# Varying a nanobody against an Acinetobacter LprI-domain protein

A single tyrosine stands among the methionines, isoleucines and polar side chains of a mostly helical site. It belongs to the target, a lysozyme inhibitor LprI N-terminal domain-containing protein from Acinetobacter, of which the sequence here may be one domain. All structures and binding outcomes are predictions, with no measurements behind them.

Target: MIYRFTLTLCSIVLSSGLSTQSFAEPSTQKLTQEQYDQCIQTYTDQVNETKHILDEAHSTITAIEQHQAFCSRLDAYQAIARISIENLELNTANMMLMIANNFLDRQKQSIEQSGMTLERFCSIKK

Starting nanobody: QVQLVESGGGLVQPGRSLRLSCAASGYTFSPNVWAWYRQAPGKQRELVASISKDGITGYADSVKGRFTISRDNGKNTVYLQMNSLKPEDTAVYYCNVDALSYWGQGTQVTVSS

Modelled complex:
Amino acid sequence: MIYRFTLTLCSIVLSSGLSTQSFAEPSTQKLTQEQYDQCIQTYTDQVNETKHILDEAHSTITAIEQHQAFCSRLDAYQAIARISIENLELNTANMMLMIANNFLDRQKQSIEQSGMTLERFCSIKK
Amino acid sequence: QVQLVESGGGLVQPGRSLRLSCAASGYTFSPNVWAWYRQAPGKQRELVASISKDGITGYADSVKGRFTISRDNGKNTVYLQMNSLKPEDTAVYYCNVDALSYWGQGTQVTVSS
């Protein structure tokens, strides 16, 4: 299993091919419509890669696998929300933000009923 | 488990109209957010229209003024009224509710002279 550390346009603070790095907040450059659409597709694919673990009944899926898949899915929705709010002028960005926030709000409510936060659930190997 | 069933597609001439429907099962409450997506051959799936629980709608630029999304919460159903259809609207249309992880078989819309 070779996981390449691929610098995608979606993960790069500067995506224009210019090597200027800024530490001012926010440091991300606005995306073009084509770049935005590619990033949305990438994160949607990440969500769908978790479907066979999270959305299908399997007696052999371990708790570790479920945890990893859930947090990968959560990361994808968080990324969709972030790039959408940073690029609200782009076609469909407002709709994608609404969709992502709806999912994130539902997951936050579900986790908080158990007395935990999403941050603790996903951010720590404890 | 949520099931989504799209219907209402077909072959139509340019300038004509179609109305798509999608019903969700496996929900005991009205979905919060409905959306329609489409995928043309060789293209990425794209978001077409959305509607919130409060009735706030959104549309892709390519369909604004021609397409209208609506919902019937009592039937757990979303609709897409597609007017002034163009060949560029040819695609498989999918509905989505509350999540990006489930995609049904979709309904084919073909606009051809």

Numbering is sequential along each chain and follows no antibody scheme. Substitutions are always in the binder, and each trial is compared with the incumbent, the best design so far.

At the start, the binder's CDR3 lays L100 against that tyrosine, target Y77, and pairs D98 with target R106. Framework L47 and CDR2 S50 meet target M95, while CDR1 reaches target N102.

## Trial 1: A35->V, S50->F, Y102->W

In the presence of A35->V, S50->F and Y102->W, predicted binding is greatly diminished, and the complex cannot be modelled reliably. In the incumbent, A35 in CDR1 grazes target I99, S50 rests against target M95, and Y102 in CDR3 has no steady partner. All three grow, so crowding is plausible, but no single one can be blamed.

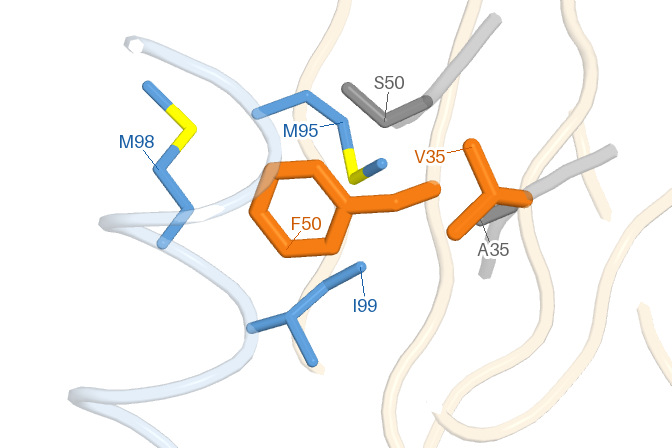
S50->F and A35->V near target M95, M98 and I99, with old side chains gray, new ones orange and target residues blue. Throughout, dashed lines are the polar contacts of just the one model drawn; the text counts only contacts that most of the models share.

## Trial 2: D98->Q, S101->Y

The change to D98->Q and S101->Y is predicted to hurt binding badly, leaving no trustworthy pose. In CDR3, D98 forms a salt bridge with target R106 and a hydrogen bond with target N102, while S101 bonds to target K51 and D55. Neutral glutamine cannot keep a salt bridge, which may explain the loss.

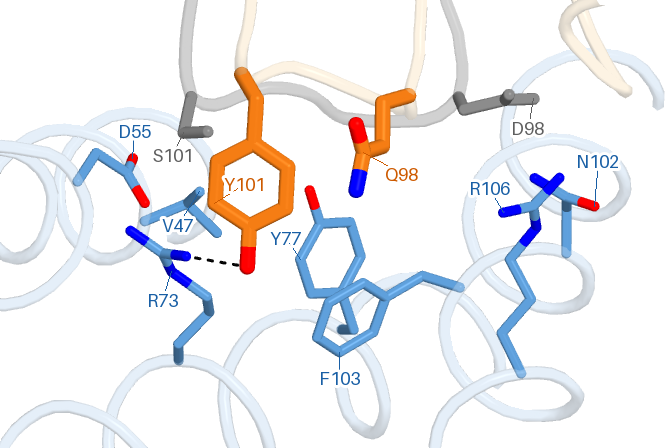
S101->Y and D98->Q with target D55, Y77, N102 and R106.

## Trial 3: S50->N, L100->F

When it comes to S50->N and L100->F, modelled binding gets worse. N50 adds a hydrogen bond to the backbone of target M95 and reaches M98. However, F100 makes no lasting contact, whereas leucine lies against target V47, Y77, M96 and I99. The binder also loses its hold on target Q41, T92 and K51. Perhaps the rigid ring cannot settle where leucine does.

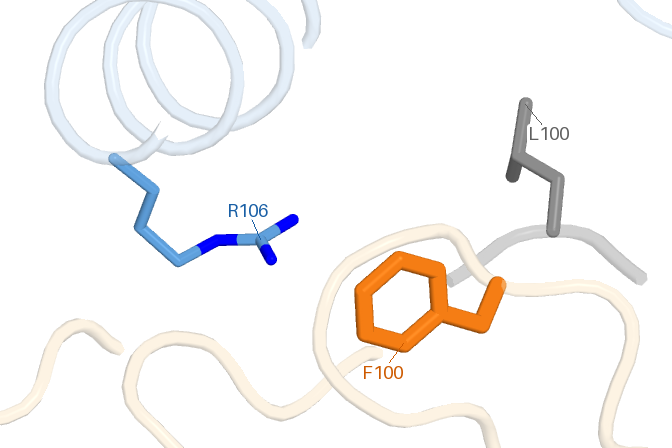
L100->F and target R106, with the old binder laid onto the new pose.

## Trial 4: Y27->N, S50->G, L100->P

If you make Y27->N, S50->G and L100->P, expected binding drops sharply and the pose becomes uncertain. Y27 in CDR1 has no steady contact to lose. Glycine removes the side chain that meets target M95, and proline constrains CDR3 where L100 bonds through its backbone to target Y77. Either could be costly.

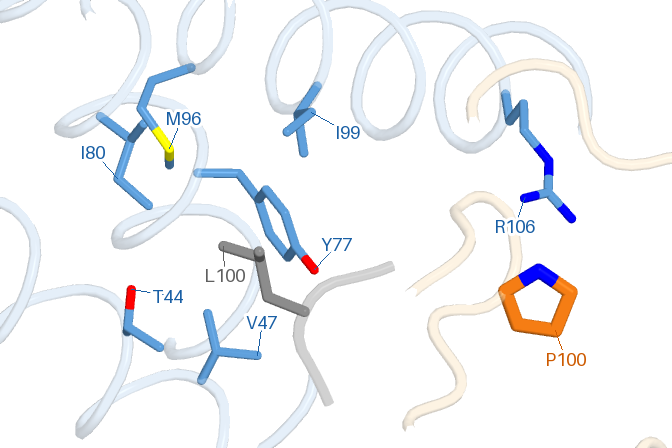
L100->P near target V47, Y77, M96 and I99, with the variant laid onto the earlier pose.

## Trial 5: Y59->P, D98->I

With Y59->P and D98->I, predicted binding is much weaker, and no dependable complex emerges. Y59 in CDR2 only brushes target M95, but proline may distort its strand. Isoleucine, like the earlier glutamine, leaves target R106 without its acidic partner.

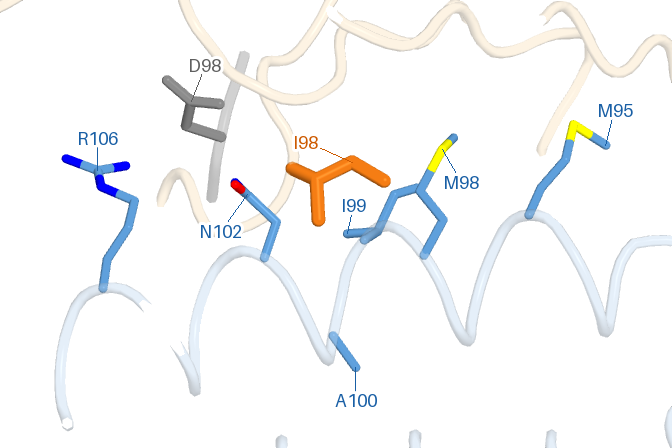
D98->I near target N102 and R106, with the variant laid onto the earlier pose.

## Trial 6: P31->E, N32->R, A99->F

The combination of P31->E, N32->R and A99->F helps predicted binding and becomes the incumbent. In CDR3, A99 scarcely reaches target Y77, whereas F99 lies against target Y77, I80, M96, I99 and A100 and bonds through its backbone to N48. In CDR1, E31 gains a backbone hydrogen bond to target N102. R32 gives up asparagine's bond to that residue and brings a like charge close to target R106.

The interface also shifts. Binder D98 takes over the backbone bond to Y77 from L100, binder V33 reaches target I99, and S52 meets target M98. Covering the hydrophobic patch probably drives the gain, though the substitutions are not tested separately.

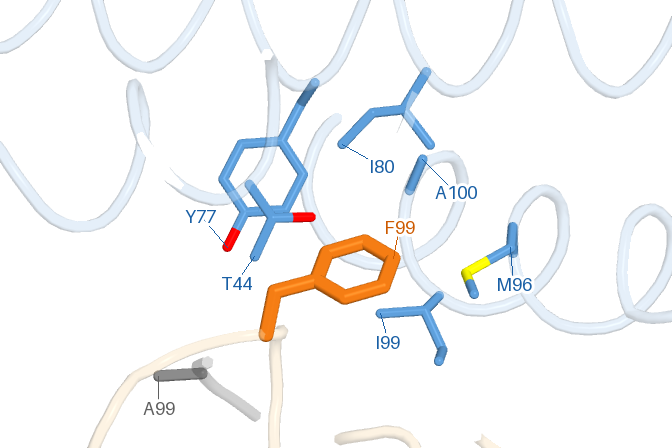
A99->F among target Y77, I80, M96 and I99, with the old binder laid onto the new pose.

## Trial 7: I56->L, Y59->L, S101->Y

As for I56->L, Y59->L and S101->Y, modelled binding stays about where it was, and the incumbent is kept. In CDR2, L56 meets target M98 more fully, and L59 skims M95 as tyrosine does. Y101 trades hydrogen bonds to target N48 and K51 for a resting place against K51. Tolerance of tyrosine here points toward D98->Q as the problem in trial 2, although the background differs.

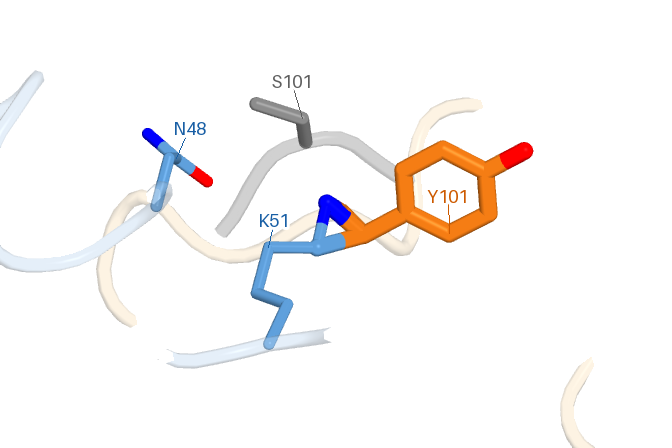
S101->Y beside target N48 and K51.

## Trial 8: V33->S, S50->F

If you make V33->S and S50->F, predicted binding falls steeply, with no reliable placement of the binder. V33 in CDR1 sits against target M98, I99 and N102, a largely nonpolar surface that serine should cover poorly. Phenylalanine at 50 again accompanies a large loss and may be too bulky beside target M95.

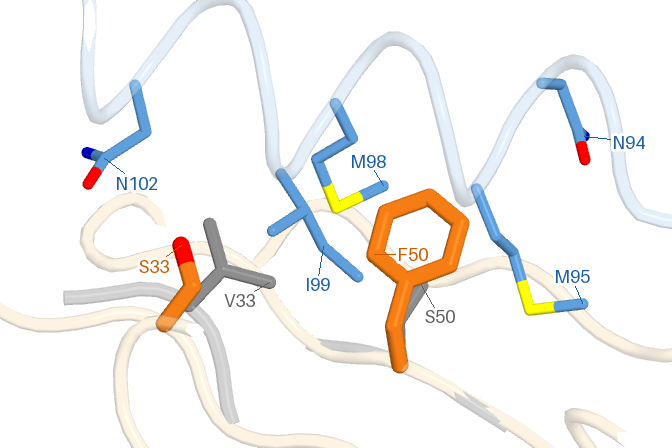
V33->S and S50->F near target M95, M98, I99 and N102, with the variant laid onto the earlier pose.

## Trial 9: I51->V, S52->G, G58->T

In the presence of I51->V, S52->G and G58->T, computed binding is greatly reduced and the pose is unresolved. These CDR2 positions all lie near target M98, but only S52 makes firm contact. Glycine removes that side chain, while threonine at 58 adds a branch close to target M95. Either might unsettle the loop.

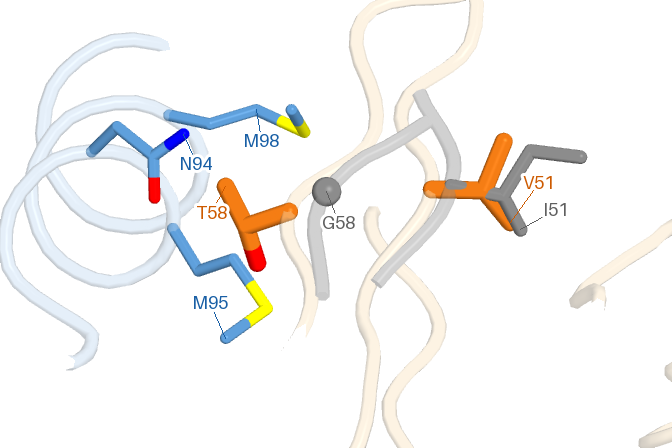
G58->T and I51->V near target N94, M95 and M98, with the variant laid onto the earlier pose.

## Trial 10: E31->G, G58->Q, Y59->W

The set of E31->G, G58->Q and Y59->W hurts predicted binding severely and yields no credible complex. Glycine could in principle keep the backbone bond from E31 to target N102, though it loosens CDR1. Binder G58 and Y59 only skirt target M95, so their larger replacements may lack room.

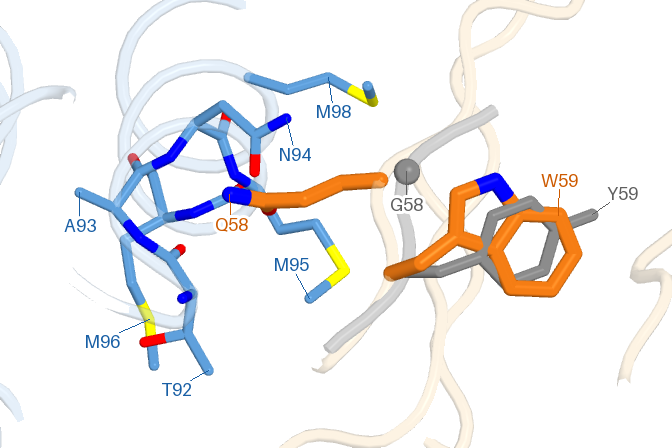
G58->Q and Y59->W near target M95 and M98, with the variant laid onto the earlier pose.

## Trial 11: R32->V, F99->L

When it comes to R32->V and F99->L, predicted binding gets better, and both carry forward. V32 only grazes target N102 and R106, but it removes the positive charge beside R106. L99 keeps target Y77, M96 and I99 and the backbone bond to N48, while letting go of I80 and A100. Relief of repulsion is a likely benefit, and leucine seems large enough for the patch.

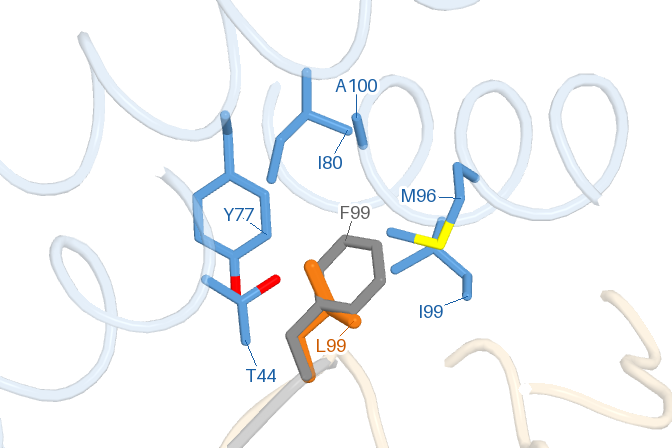
F99->L among target Y77, I80, M96 and I99.

## Trial 12: S52->N, I56->T, S101->N

If you make S52->N, I56->T and S101->N, expected binding goes up, giving a new incumbent. N52 stays against target M98, and its longer amide adds a hydrogen bond to target N102. T56 remains marginal to M98. N101 keeps its packing and backbone bond with target N48, but loses serine's side-chain bond there and the link to K51. The new bond to N102 may contribute, though it is not isolated.

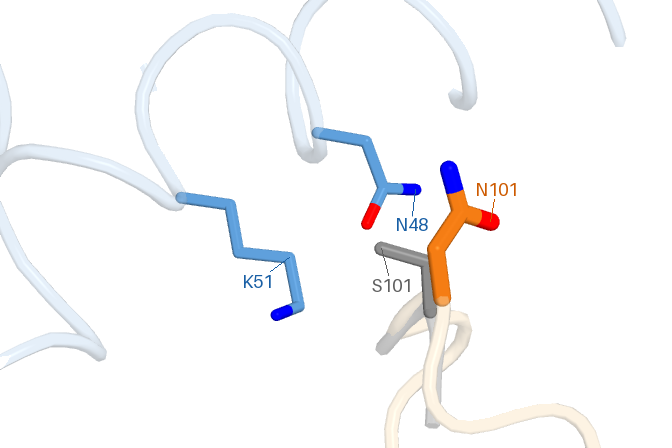
S101->N beside target N48 and K51.

## Trial 13: I51->H, L99->V

With I51->H and L99->V, modelled binding is diminished. V99 retains target N48, Y77 and I99 and picks up T44, but no longer reaches M96. The shorter side chain may underfill the patch. H51 is as peripheral to target M98 as isoleucine, though it could alter the binder's own packing.

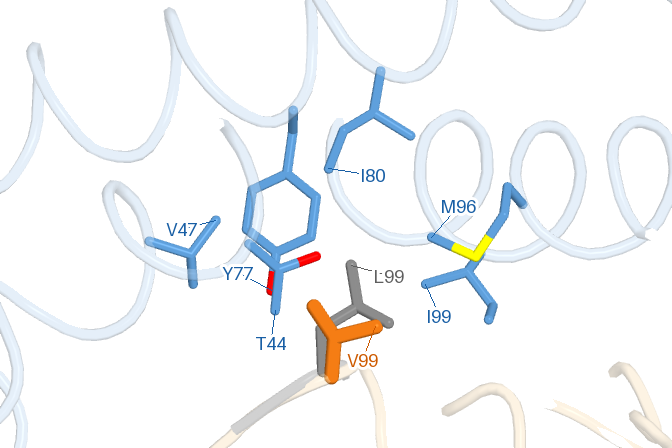
L99->V among target T44, Y77, M96 and I99.

## Trial 14: Y59->F, D98->P, Y102->F

The change to Y59->F, D98->P and Y102->F is predicted to hurt binding greatly, and no pose can be trusted. Each tyrosine loses only a hydroxyl, Y59 near target M95 and Y102 against target K51. Proline is the likelier cause, since it removes the charge that pairs with target R106 and constrains the backbone that bonds to Y77.

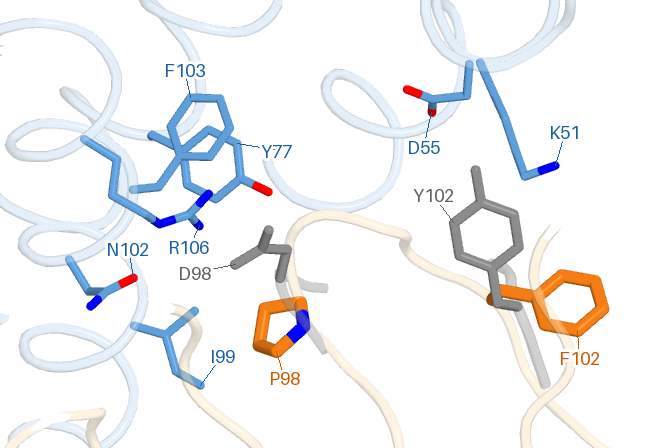
D98->P and Y102->F near target K51, Y77 and R106, with the variant laid onto the earlier pose.

## Trial 15: T57->L, N101->A

As for T57->L and N101->A, computed binding gets worse. Position 57 in CDR2 stays at the fringe of target M98, and neighbouring T56 gains contact with that methionine. A101 keeps the backbone bond to target N48 but no longer nestles against it. That small loss may matter, although the contacts explain the result only weakly.

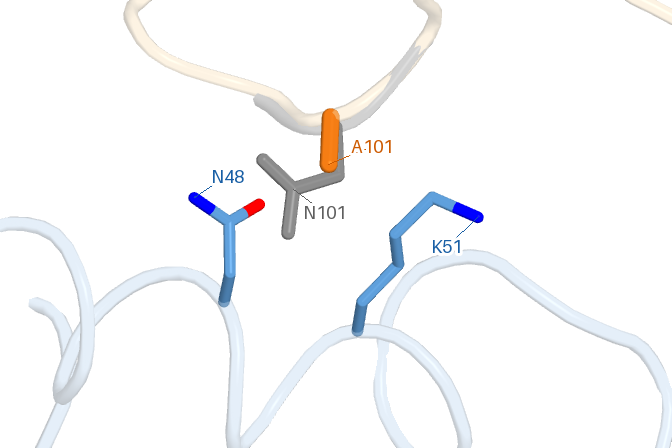
N101->A beside target N48 and K51.

## Trial 16: S50->L, L99->T, N101->L

If you make S50->L, L99->T and N101->L, predicted binding goes far down. L50 spreads across target M95, M98 and I99, while binder V33 and N52 lose M98. T99 leaves target M96 and N48, bonding to Y77 and reaching N102 and F103. L101 moves from target N48 to K51 and R73, and binder D98 loses its bond to Y77. The new contacts seem to reflect a displaced, poorer fit.

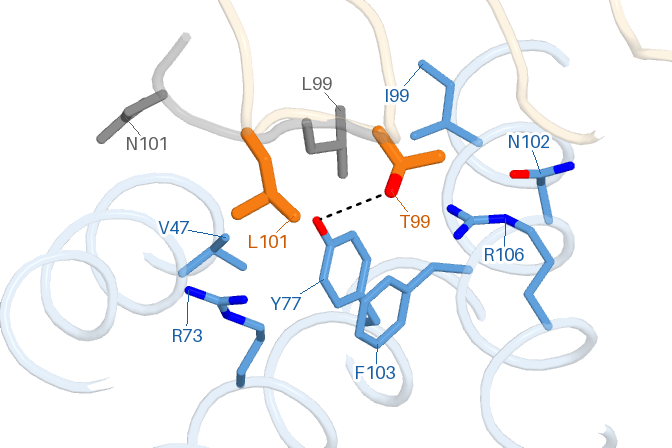
L99->T and N101->L near target R73, Y77 and F103, with the old binder laid onto the new pose.

## Trial 17: V32->N, N52->S

In the presence of V32->N and N52->S, predicted binding appears essentially unaffected, so the incumbent stays. N32, like valine, hardly reaches target N102 and R106. S52 keeps target M98 but gives up the hydrogen bond to N102, and binder L99 loses its packing with target Y77. The N102 bond therefore looks dispensable, which weakens it as an explanation for trial 12.

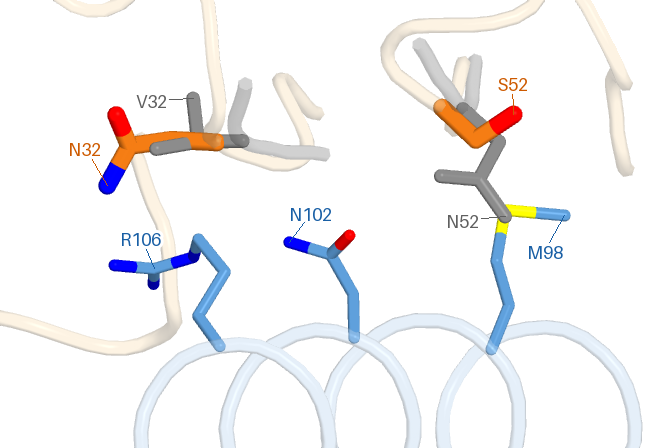
N52->S and V32->N near target M98, N102 and R106.

## Trial 18: V33->Q, N101->Q

The pairing of V33->Q and N101->Q hurts modelled binding badly. Q33 still meets target M98 and I99 but loses N102. Q101 keeps target N48 and adds a backbone bond to K51, while framework D61 loosens against target N91. These changes look small for so large a drop. A polar amide at 33 may suit the nonpolar surface poorly, as is suspected for serine.

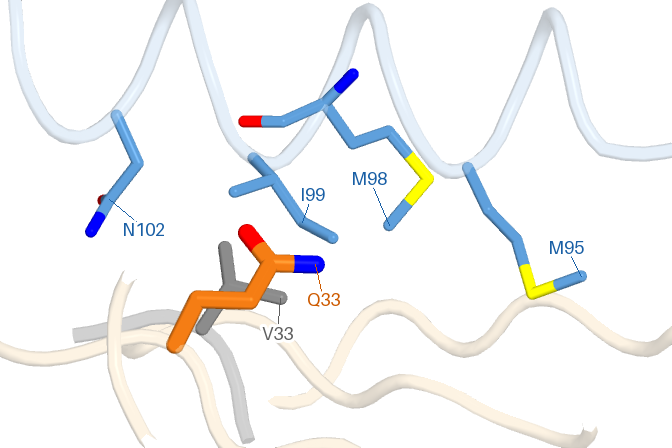
V33->Q near target M98, I99 and N102.

## Trial 19: T56->I, L99->A, N101->E

When it comes to T56->I, L99->A and N101->E, expected binding gets much worse. I56 remains at the edge of target M98. A99 meets target Y77 and F103 but loses M96, I99 and N48. E101 also leaves N48, forming a salt bridge with target R73 while approaching the like charge of D55. Binder D98 loses target Y77, and Y102 loses K51. The new salt bridge apparently cannot offset the shift of CDR3.

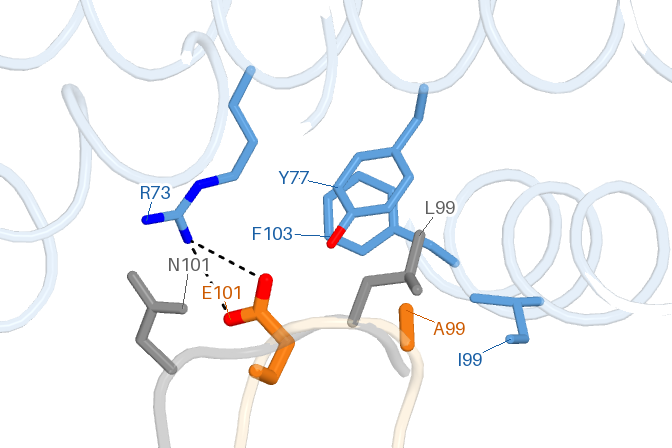
L99->A and N101->E near target R73, Y77 and F103, with the old binder laid onto the new pose.

## The resulting design

The best design is that of trial 12, carrying P31->E, N32->V, S52->N, I56->T, A99->L and S101->N. It is predicted to bind far better than the start, with a confidently modelled interface.

Final nanobody: QVQLVESGGGLVQPGRSLRLSCAASGYTFSEVVWAWYRQAPGKQRELVASINKDGTTGYADSVKGRFTISRDNGKNTVYLQMNSLKPEDTAVYYCNVDLLNYWGQGTQVTVSS

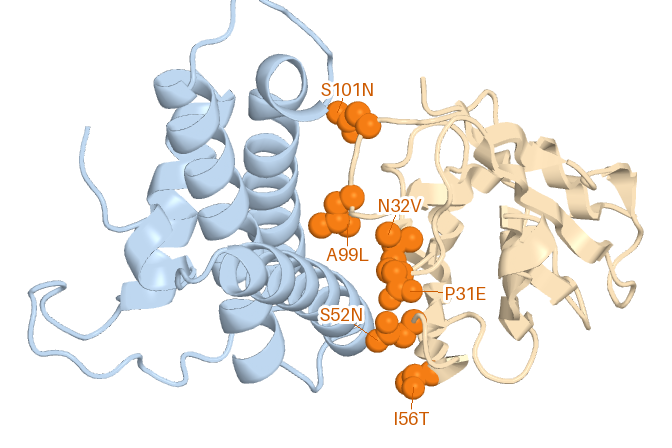
The whole final complex, with the target pale blue, the binder pale orange and side chains that differ from the start as orange spheres.

## What this target wants

Because every trial combines substitutions, preferences at single positions are inferences. The predictions favor a sizeable hydrophobic side chain at binder 99, leucine or phenylalanine, covering target Y77, M96 and I99. They also favor aspartate at 98, paired with target R106, since each replacement tried accompanies a large loss.

Along the target's M95, M98 and I99, the models favor compact, nonpolar V33, small S50 and G58, and serine or asparagine at 52. Framework L47 and D61 extend the interface to target T92 and N91. The backbone of binder 31 bonds to target N102, while N101 and Y102 meet target N48 and K51, although 101 shows some tolerance. Position 32 does best when uncharged.

The predictions argue against positive charge beside target R106, bulk at binder 50 or 58, polar side chains at 33, shrinking L99, and proline in CDR3. New contacts are a poor guide when they come with a shift of CDR3 away from target M96 and N48.